# Mutating a nanobody against Protein C10

The target was Protein C10 from Suessiales.

Target sequence: MAAPAMPTITPELAGQMVDKAIVALEDEATKKKVEEIITKAKEAEPEDQVKRQMLMMQEILPLAKSVVGDSWKEWGVTEENAMMVMMQVQMMAMMDPVLQPKAAKVMSFVQGQVGA

Starting nanobody: EVQLVESGGGLVQPGGSLRLSCAASGRGFTIILMAWYRQAPGKGRELVAGIDNDGRTNYADSVKGRFTISRDNAKNTLYLQMNSLRPEDTAVYYCVALVRDLSRRNRGGGRTSLYWGQGTLVTVSS

Structure prediction before any mutation:
Amino acid sequence: MAAPAMPTITPELAGQMVDKAIVALEDEATKKKVEEIITKAKEAEPEDQVKRQMLMMQEILPLAKSVVGDSWKEWGVTEENAMMVMMQVQMMAMMDPVLQPKAAKVMSFVQGQVGA
Amino acid sequence: EVQLVESGGGLVQPGGSLRLSCAASGRGFTIILMAWYRQAPGKGRELVAGIDNDGRTNYADSVKGRFTISRDNAKNTLYLQMNSLRPEDTAVYYCVALVRDLSRRNRGGGRTSLYWGQGTLVTVSS
């Protein structure tokens, strides 16, 4: 199955994406919305992680788009590629000691993992 | 197109060891980064370890000192040596590759793609 078209993600762009995500999650209103989305998805699909992640993505993507604003389009992120973009950024940031803990924190919230 | 095939999972007692392998095959790509993710029951996927083209490695805190990622570039094979296994390491382990796809010449600039294997189950139990 063909992957969706992806933007070229440089280390600098990955850093910008992670930084914007961290700033967004520092906003308590945004943090609460993410937590509500995760809780709702866990309640709806407690045993099927694939369905749970799909439900979370359906609500997380509009929130992310509204928070990031015009940068979303400038980065070439679409609804079709957003999950793959996020995971690619996570992998790229893992080799950057400054960004790695930040990216891991963001992924913990987005994937519905229990945070530390 | 890239295919990733994991092997080496199984049942092992606490304190034991396993070595996972992931063979990458296909044409028209350059591997940029490879990683292992795992998914424990009732949890999301967790990045465990990664290795880039220069051989730089990084690990999740929960596995540092116990797991070693390595890569044989000649064979396009990724390994994860898992020592001192604990019950909380029980999960399906996935091989993941970030590649530059060279087969799509009409896209301008290189295109990157993320490929996942099917997973291999590791169970750590008495």
């Amino acid at each position: 199955m063909a992957a969706p078209a992806m933007p070229t993600i440089t280390p600098e762009l990955a850093g910008q994406m992670v930084d914007k995500a961290i700033v967004a999650l520092e906003d308590e209103a945004t943090k609460k919305k993410v937590e509500e989305i995760i809780t709702k998805a866990k309640e709806a699909e407690p045993e099927d992680q694939v369905k749970r992640q799909m439900l979370m993505m359906q609500e997380i993507l509009p929130l992310a788009k509204s928070v990031v604003g015009d940068s979303w389009k400038e980065w070439g992120v679409t609804e079709e590629n957003a999950m793959m973009v996020m995971m690619q950024v996570q992998m790229m940031a893992m080799m950057d000691p400054v960004l790695q803990p930040k990216a891991a924190k963001v992924m913990s919230f987005v994937q519905g993992q229990v945070g530390a | 197109e890239v295919q990733l095939v994991e092997s080496g999972g199984g049942l092992v007692q606490p304190g034991g060891s396993l070595r996972l392998s992931c063979a990458a095959s296909g044409r028209g790509f350059t591997i940029i980064l490879m990683a292992w993710y795992r998914q424990a029951p009732g949890k999301g996927r967790e990045l465990v370890a990664g290795i880039d083209n220069d051989g730089r490695t990084n690990y999740a805190d929960s596995v540092k000192g116990r797991f070693t990622i390595s890569r044989d570039n000649a064979k396009n094979t990724l390994y994860l040596q898992m020592n001192s296994l604990r019950p909380e390491d029980t999960a399906v382990y996935y091989c993941v590759a970030l590649v530059r796809d060279l087969s799509r010449r009409n896209r301008g600039g290189g295109r990157t793609s993320l490929y996942w294997g099917q997973g291999t189950l590791v169970t750590v139990s008495s």

All structures and binding effects described here were predicted by computation, and none was measured.

## L33Y+L114Q

The L33Y+L114Q variant was predicted to bind worse than the starting nanobody. L33 in CDR1 had rested against target M91 and M95, and L114 in CDR3 against target M87 and M91. Greater polarity may have suited these methionines poorly, but the variant could not be placed reliably.

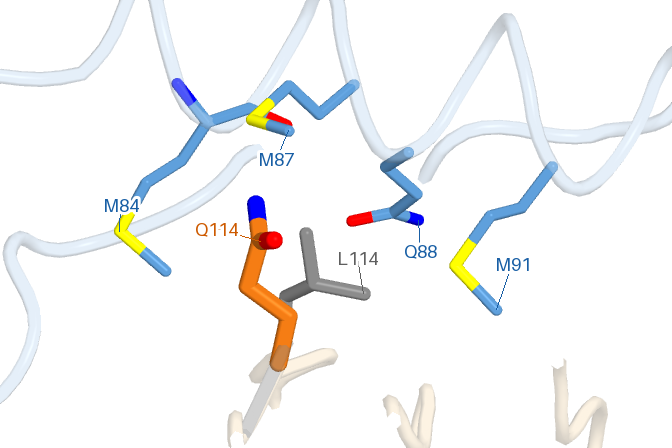
L114Q overlaid on the earlier pose near target M84, M87, Q88 and M91, with the old side chain gray, the new one orange and target residues blue. The close-ups each come from a single predicted structure, whose polar contacts are dashed; the text follows the consensus of the predictions, so the two can differ.

## L98F+T112V

Together, L98F+T112V were expected to reduce affinity. In CDR3, L98 had lain against target Q88, while T112 hydrogen-bonded to it. Valine lacks threonine's hydroxyl and phenylalanine adds bulk, but with no dependable model of the complex, the cause remained open.

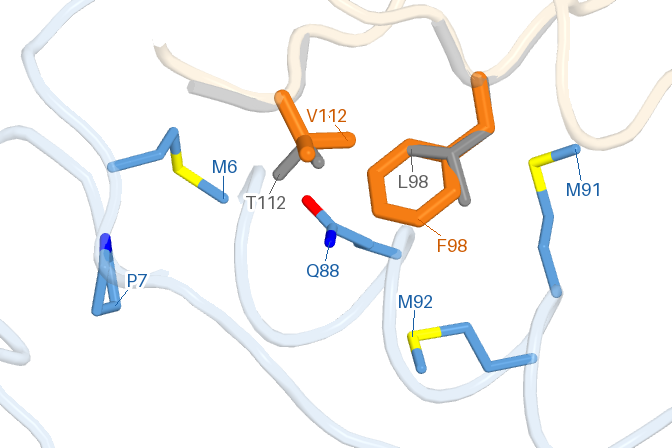
L98F+T112V superimposed on the earlier pose, with target M6, P7, Q88, M91 and M92.

## G50A

G50A left predicted binding about the same and was not kept. Glycine and alanine at this CDR2 position both only grazed target M94 and M95, so the extra methyl group apparently added little.

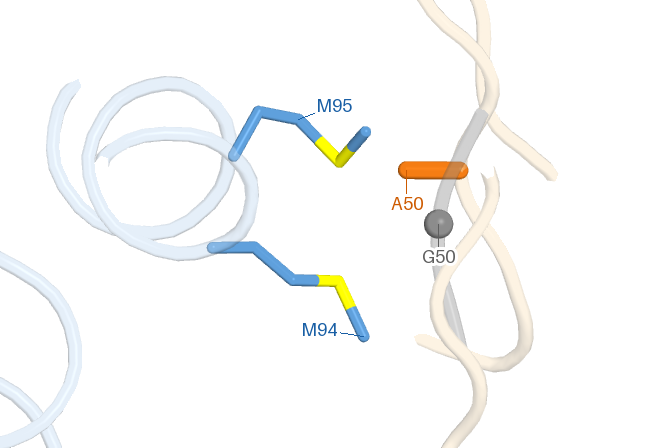
G50A beside target M94 and M95.

## A35I

A35I was predicted to diminish binding. This CDR1 alanine had made marginal contact with target M91. A branched side chain may have needed more room than was available, although the variant's binding geometry was uncertain.

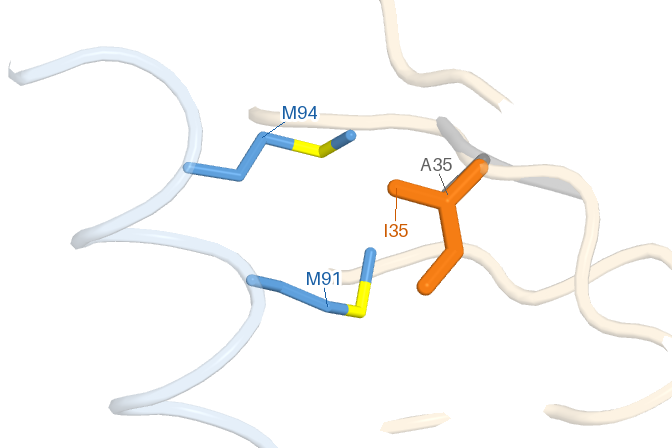
A35I overlaid on the earlier pose near target M91 and M94.

## R56M+V96W

With R56M+V96W, the nanobody was predicted to bind worse. R56 in CDR2 had brushed target M95, and V96 in CDR3 had sat against target M91. Crowding by tryptophan was plausible, but no reliable structure emerged and neither mutation was tried alone.

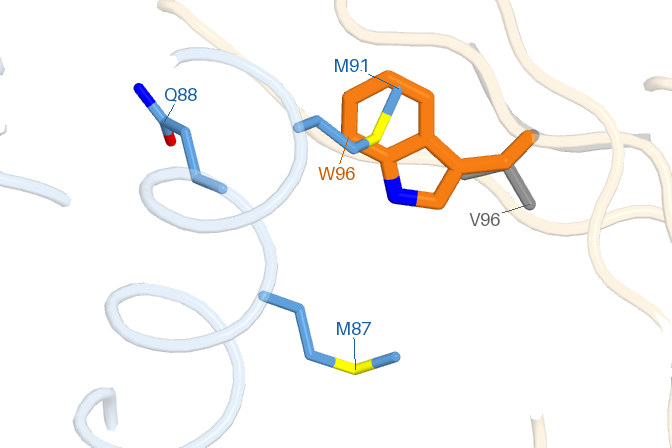
V96W superimposed on the earlier pose, with target M87, Q88 and M91.

## R111Y+L114I

Expected affinity was essentially unchanged by R111Y+L114I, and the starting nanobody remained the current lead. In CDR3, R111 had hydrogen-bonded to the backbone of target A3, while L114 met target M87 and M91. Isoleucine preserved hydrophobic character, but the new contacts could not be established.

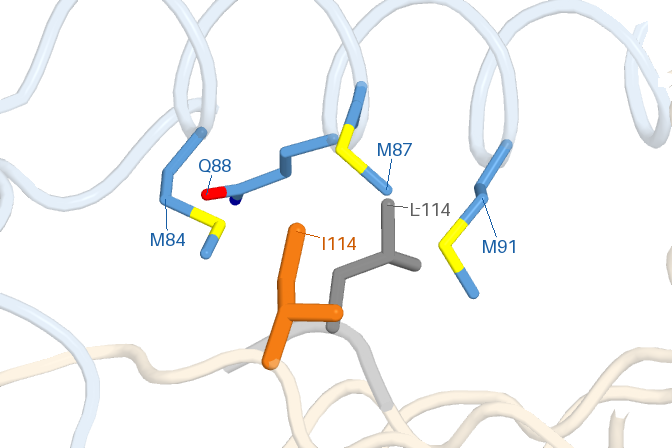
L114I among target M84, M87, Q88 and M91.

## L114W

L114W was expected to reduce affinity. Leucine had fitted against target M87 and M91, whereas the tryptophan variant had no well-defined placement. Both side chains are hydrophobic, suggesting that size or shape also mattered here.

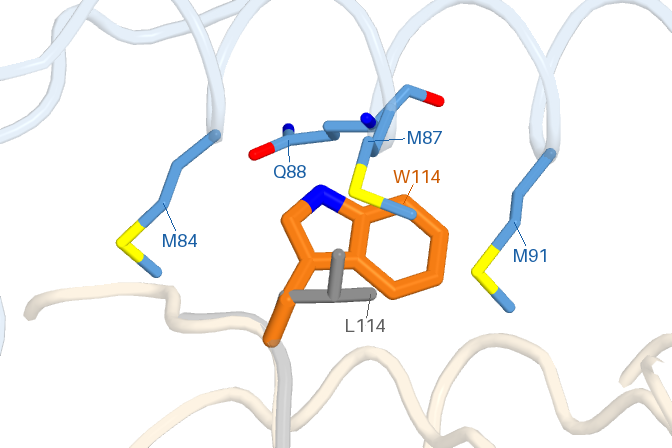
L114W overlaid on the earlier pose near target M84, M87, Q88 and M91.

## L33I

L33I was predicted to boost binding, and this variant became the current lead. Isoleucine retained leucine's contacts with target M91 and M95 and also reached M92. Branching closer to the backbone probably matched this methionine-rich helix more closely without sacrificing hydrophobicity.

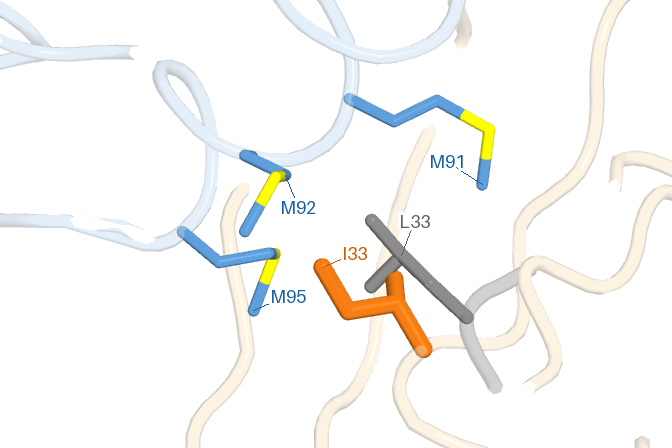
L33I beside target M91, M92 and M95.

## R100S+S113N

Adding R100S+S113N made no appreciable difference to predicted binding, and the pair was dropped. Neither arginine nor serine at CDR3 position 100 engaged the target consistently. At position 113, asparagine merely skimmed target Q88, as serine had.

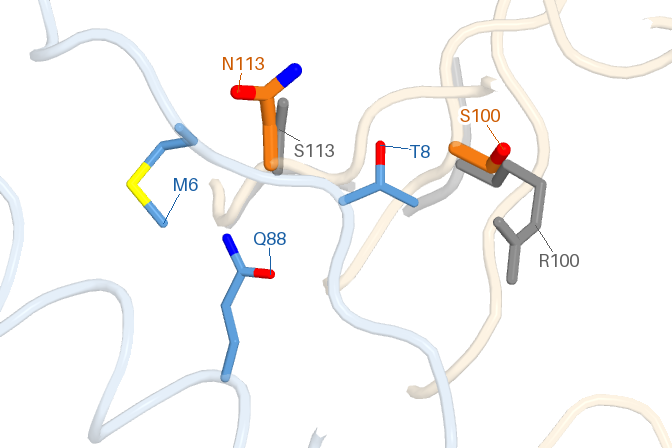
R100S+S113N with target M6, T8 and Q88.

## A35M

The A35M variant was predicted to bind far worse than the current lead. Alanine had only just reached target M91, and the methionine variant could not be positioned with confidence. Taken with A35I, this suggested that binder position 35 had little space for larger side chains, even flexible ones.

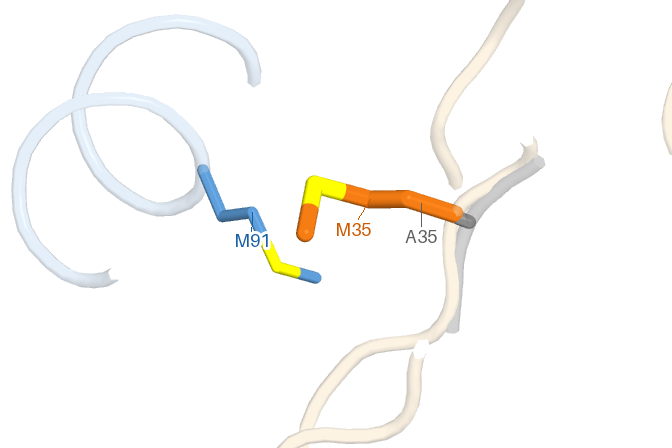
A35M superimposed on the earlier pose beside target M91.

## N58G+R111I

N58G+R111I was expected to enhance affinity, and both mutations joined L33I in the current lead. N58 in CDR2 had leaned on target M94 and hydrogen-bonded to its backbone; glycine made only faint contact with M94 and M95. Binder R111, which by then just brushed target T8, gave way to an isoleucine resting on target A5.

Elsewhere, binder L47 gained contact with target M91, and binder R56 settled against target M95. Binder L98 lost its contact with target M92, and binder T112 lost hydrogen bonds to target Q88 and the backbone of target I9. Better nonpolar packing may have outweighed these losses, but neither mutation could be credited alone.

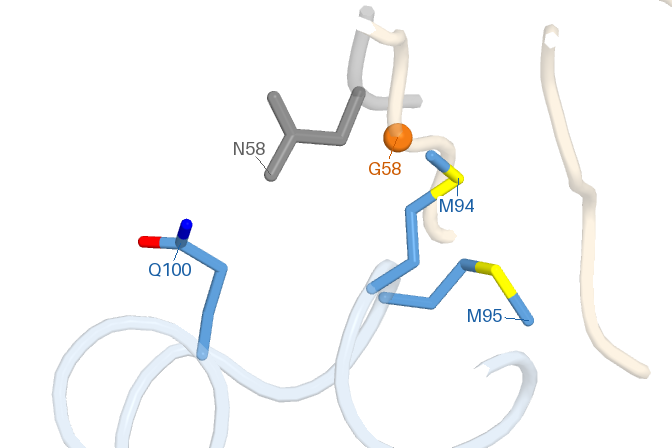
N58G near target M94, M95 and Q100.

## D52S+R100I

D52S+R100I was predicted to diminish binding sharply. At CDR2 position 52, aspartate and serine both touched target M95 only lightly. In the current lead, however, R100 hydrogen-bonded to target T8, whereas isoleucine found no lasting partner. Losing that bond may have contributed, though an effect of D52S could not be excluded.

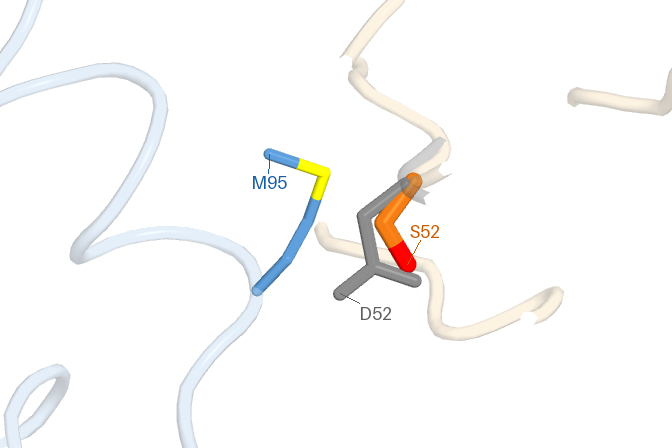
D52S beside target M95.

## T112S+S113Y

The variant carrying T112S+S113Y was predicted to bind better and became the current lead. S112 kept threonine's backbone-to-backbone hydrogen bond with target M6, nestled against M6 and T8, and hydrogen-bonded to T8. Where S113 had scarcely reached target M6, tyrosine lay against target P4 and A5. Binder G110 also gained a backbone-to-backbone hydrogen bond with target T8.

The smaller serine may have let CDR3 approach the target's N-terminal loop more closely, and aromatic rings often pair well with proline. The two contributions were not separated.

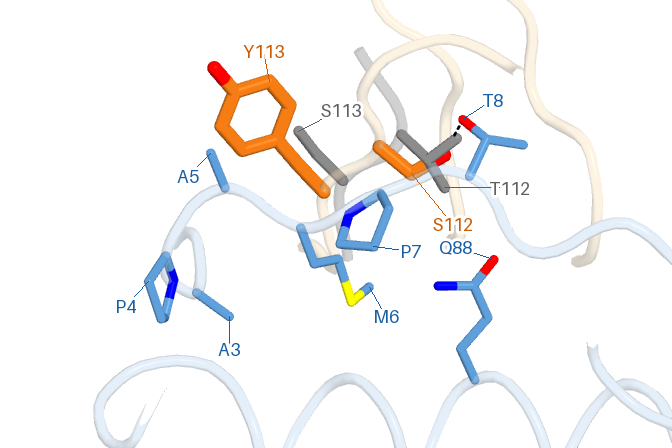
T112S+S113Y with target A3 through T8 and Q88.

## V96N+Y115M

V96N+Y115M was expected to reduce affinity greatly. In the current lead's CDR3, V96 only grazed target M91 and Y115 had no persistent target contact, so the contacts did not explain so large a loss. The variant lacked a reliable pose, and disruption of the nanobody's own packing was one possibility.

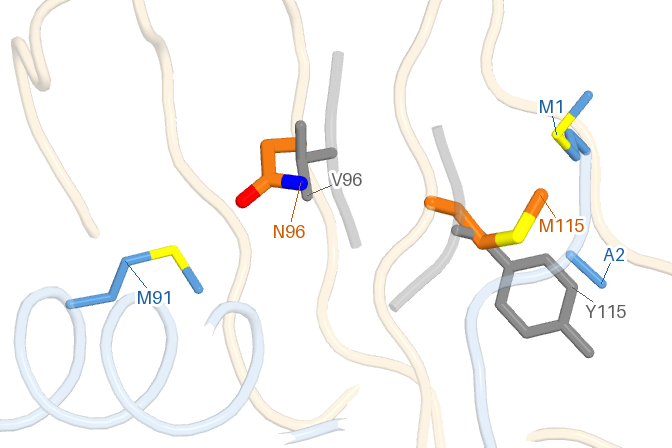
V96N+Y115M with target M1, A2 and M91.

## G50M+Y113W

With G50M+Y113W, the nanobody was predicted to bind much worse. G50 had been in slight contact with target M94 and M95, while Y113 had covered target P4 and A5. Either larger side chain might have crowded its site, but the modelled complex was too uncertain to tell.

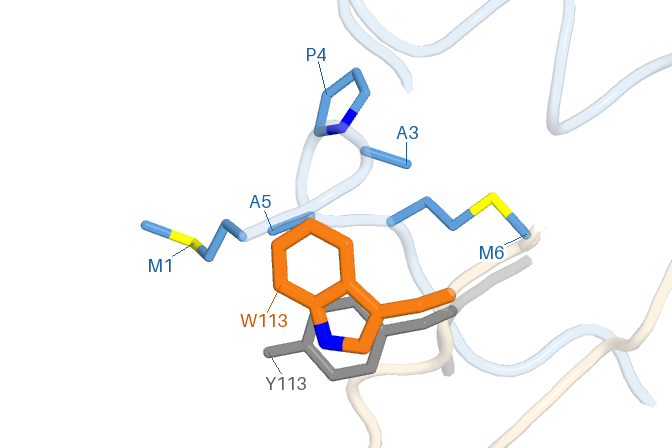
Y113W near target M1, A3, P4, A5 and M6.

## L33I+N58G+R111I+T112S+S113Y

The best design carried L33I+N58G+R111I+T112S+S113Y and was predicted to bind far better than the starting nanobody. Its interface was modelled with moderate confidence.

Final sequence: EVQLVESGGGLVQPGGSLRLSCAASGRGFTIIIMAWYRQAPGKGRELVAGIDNDGRTGYADSVKGRFTISRDNAKNTLYLQMNSLRPEDTAVYYCVALVRDLSRRNRGGGISYLYWGQGTLVTVSS

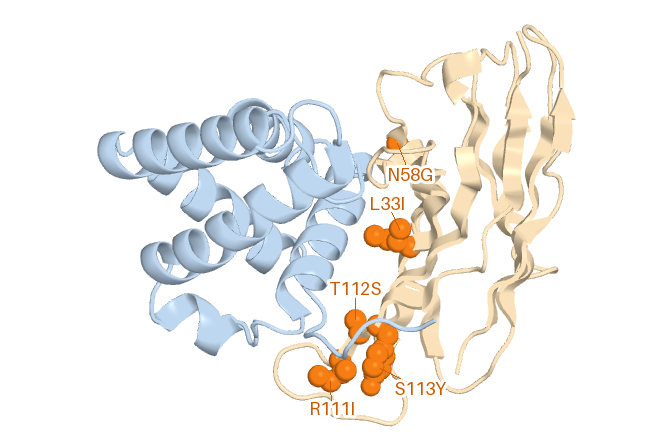
The final complex, with the target pale blue, the binder pale orange and side chains differing from the start shown as orange spheres.

The predictions favored hydrophobic side chains of moderate size against the target's methionine-rich helical surface. Binder I33 met target M91, M92 and M95; binder L47 met Q90, M91 and M94; and binder L114 bridged M6, M84, M87 and M91. The framework aromatics Y37 and W116 both contacted target M87, and Y37 also hydrogen-bonded to target Q90. Binder K43, R56 and L98 added contacts with target Q49, M95 and Q88, respectively.

Along the target's N-terminal loop, the predictions favored backbone hydrogen bonds from binder G110 and S112, with a small hydroxyl-bearing side chain at 112 next to tyrosine at 113. Glycine at 58 and isoleucine at 111 were likewise favored as a pair.

The clearest things to avoid in the binder were larger side chains at 35 and tryptophan at 114. Replacing V96, combining more polar residues at 33 and 114, L98F+T112V, D52S+R100I and G50M+Y113W were also disfavored, although that evidence came only from paired mutations.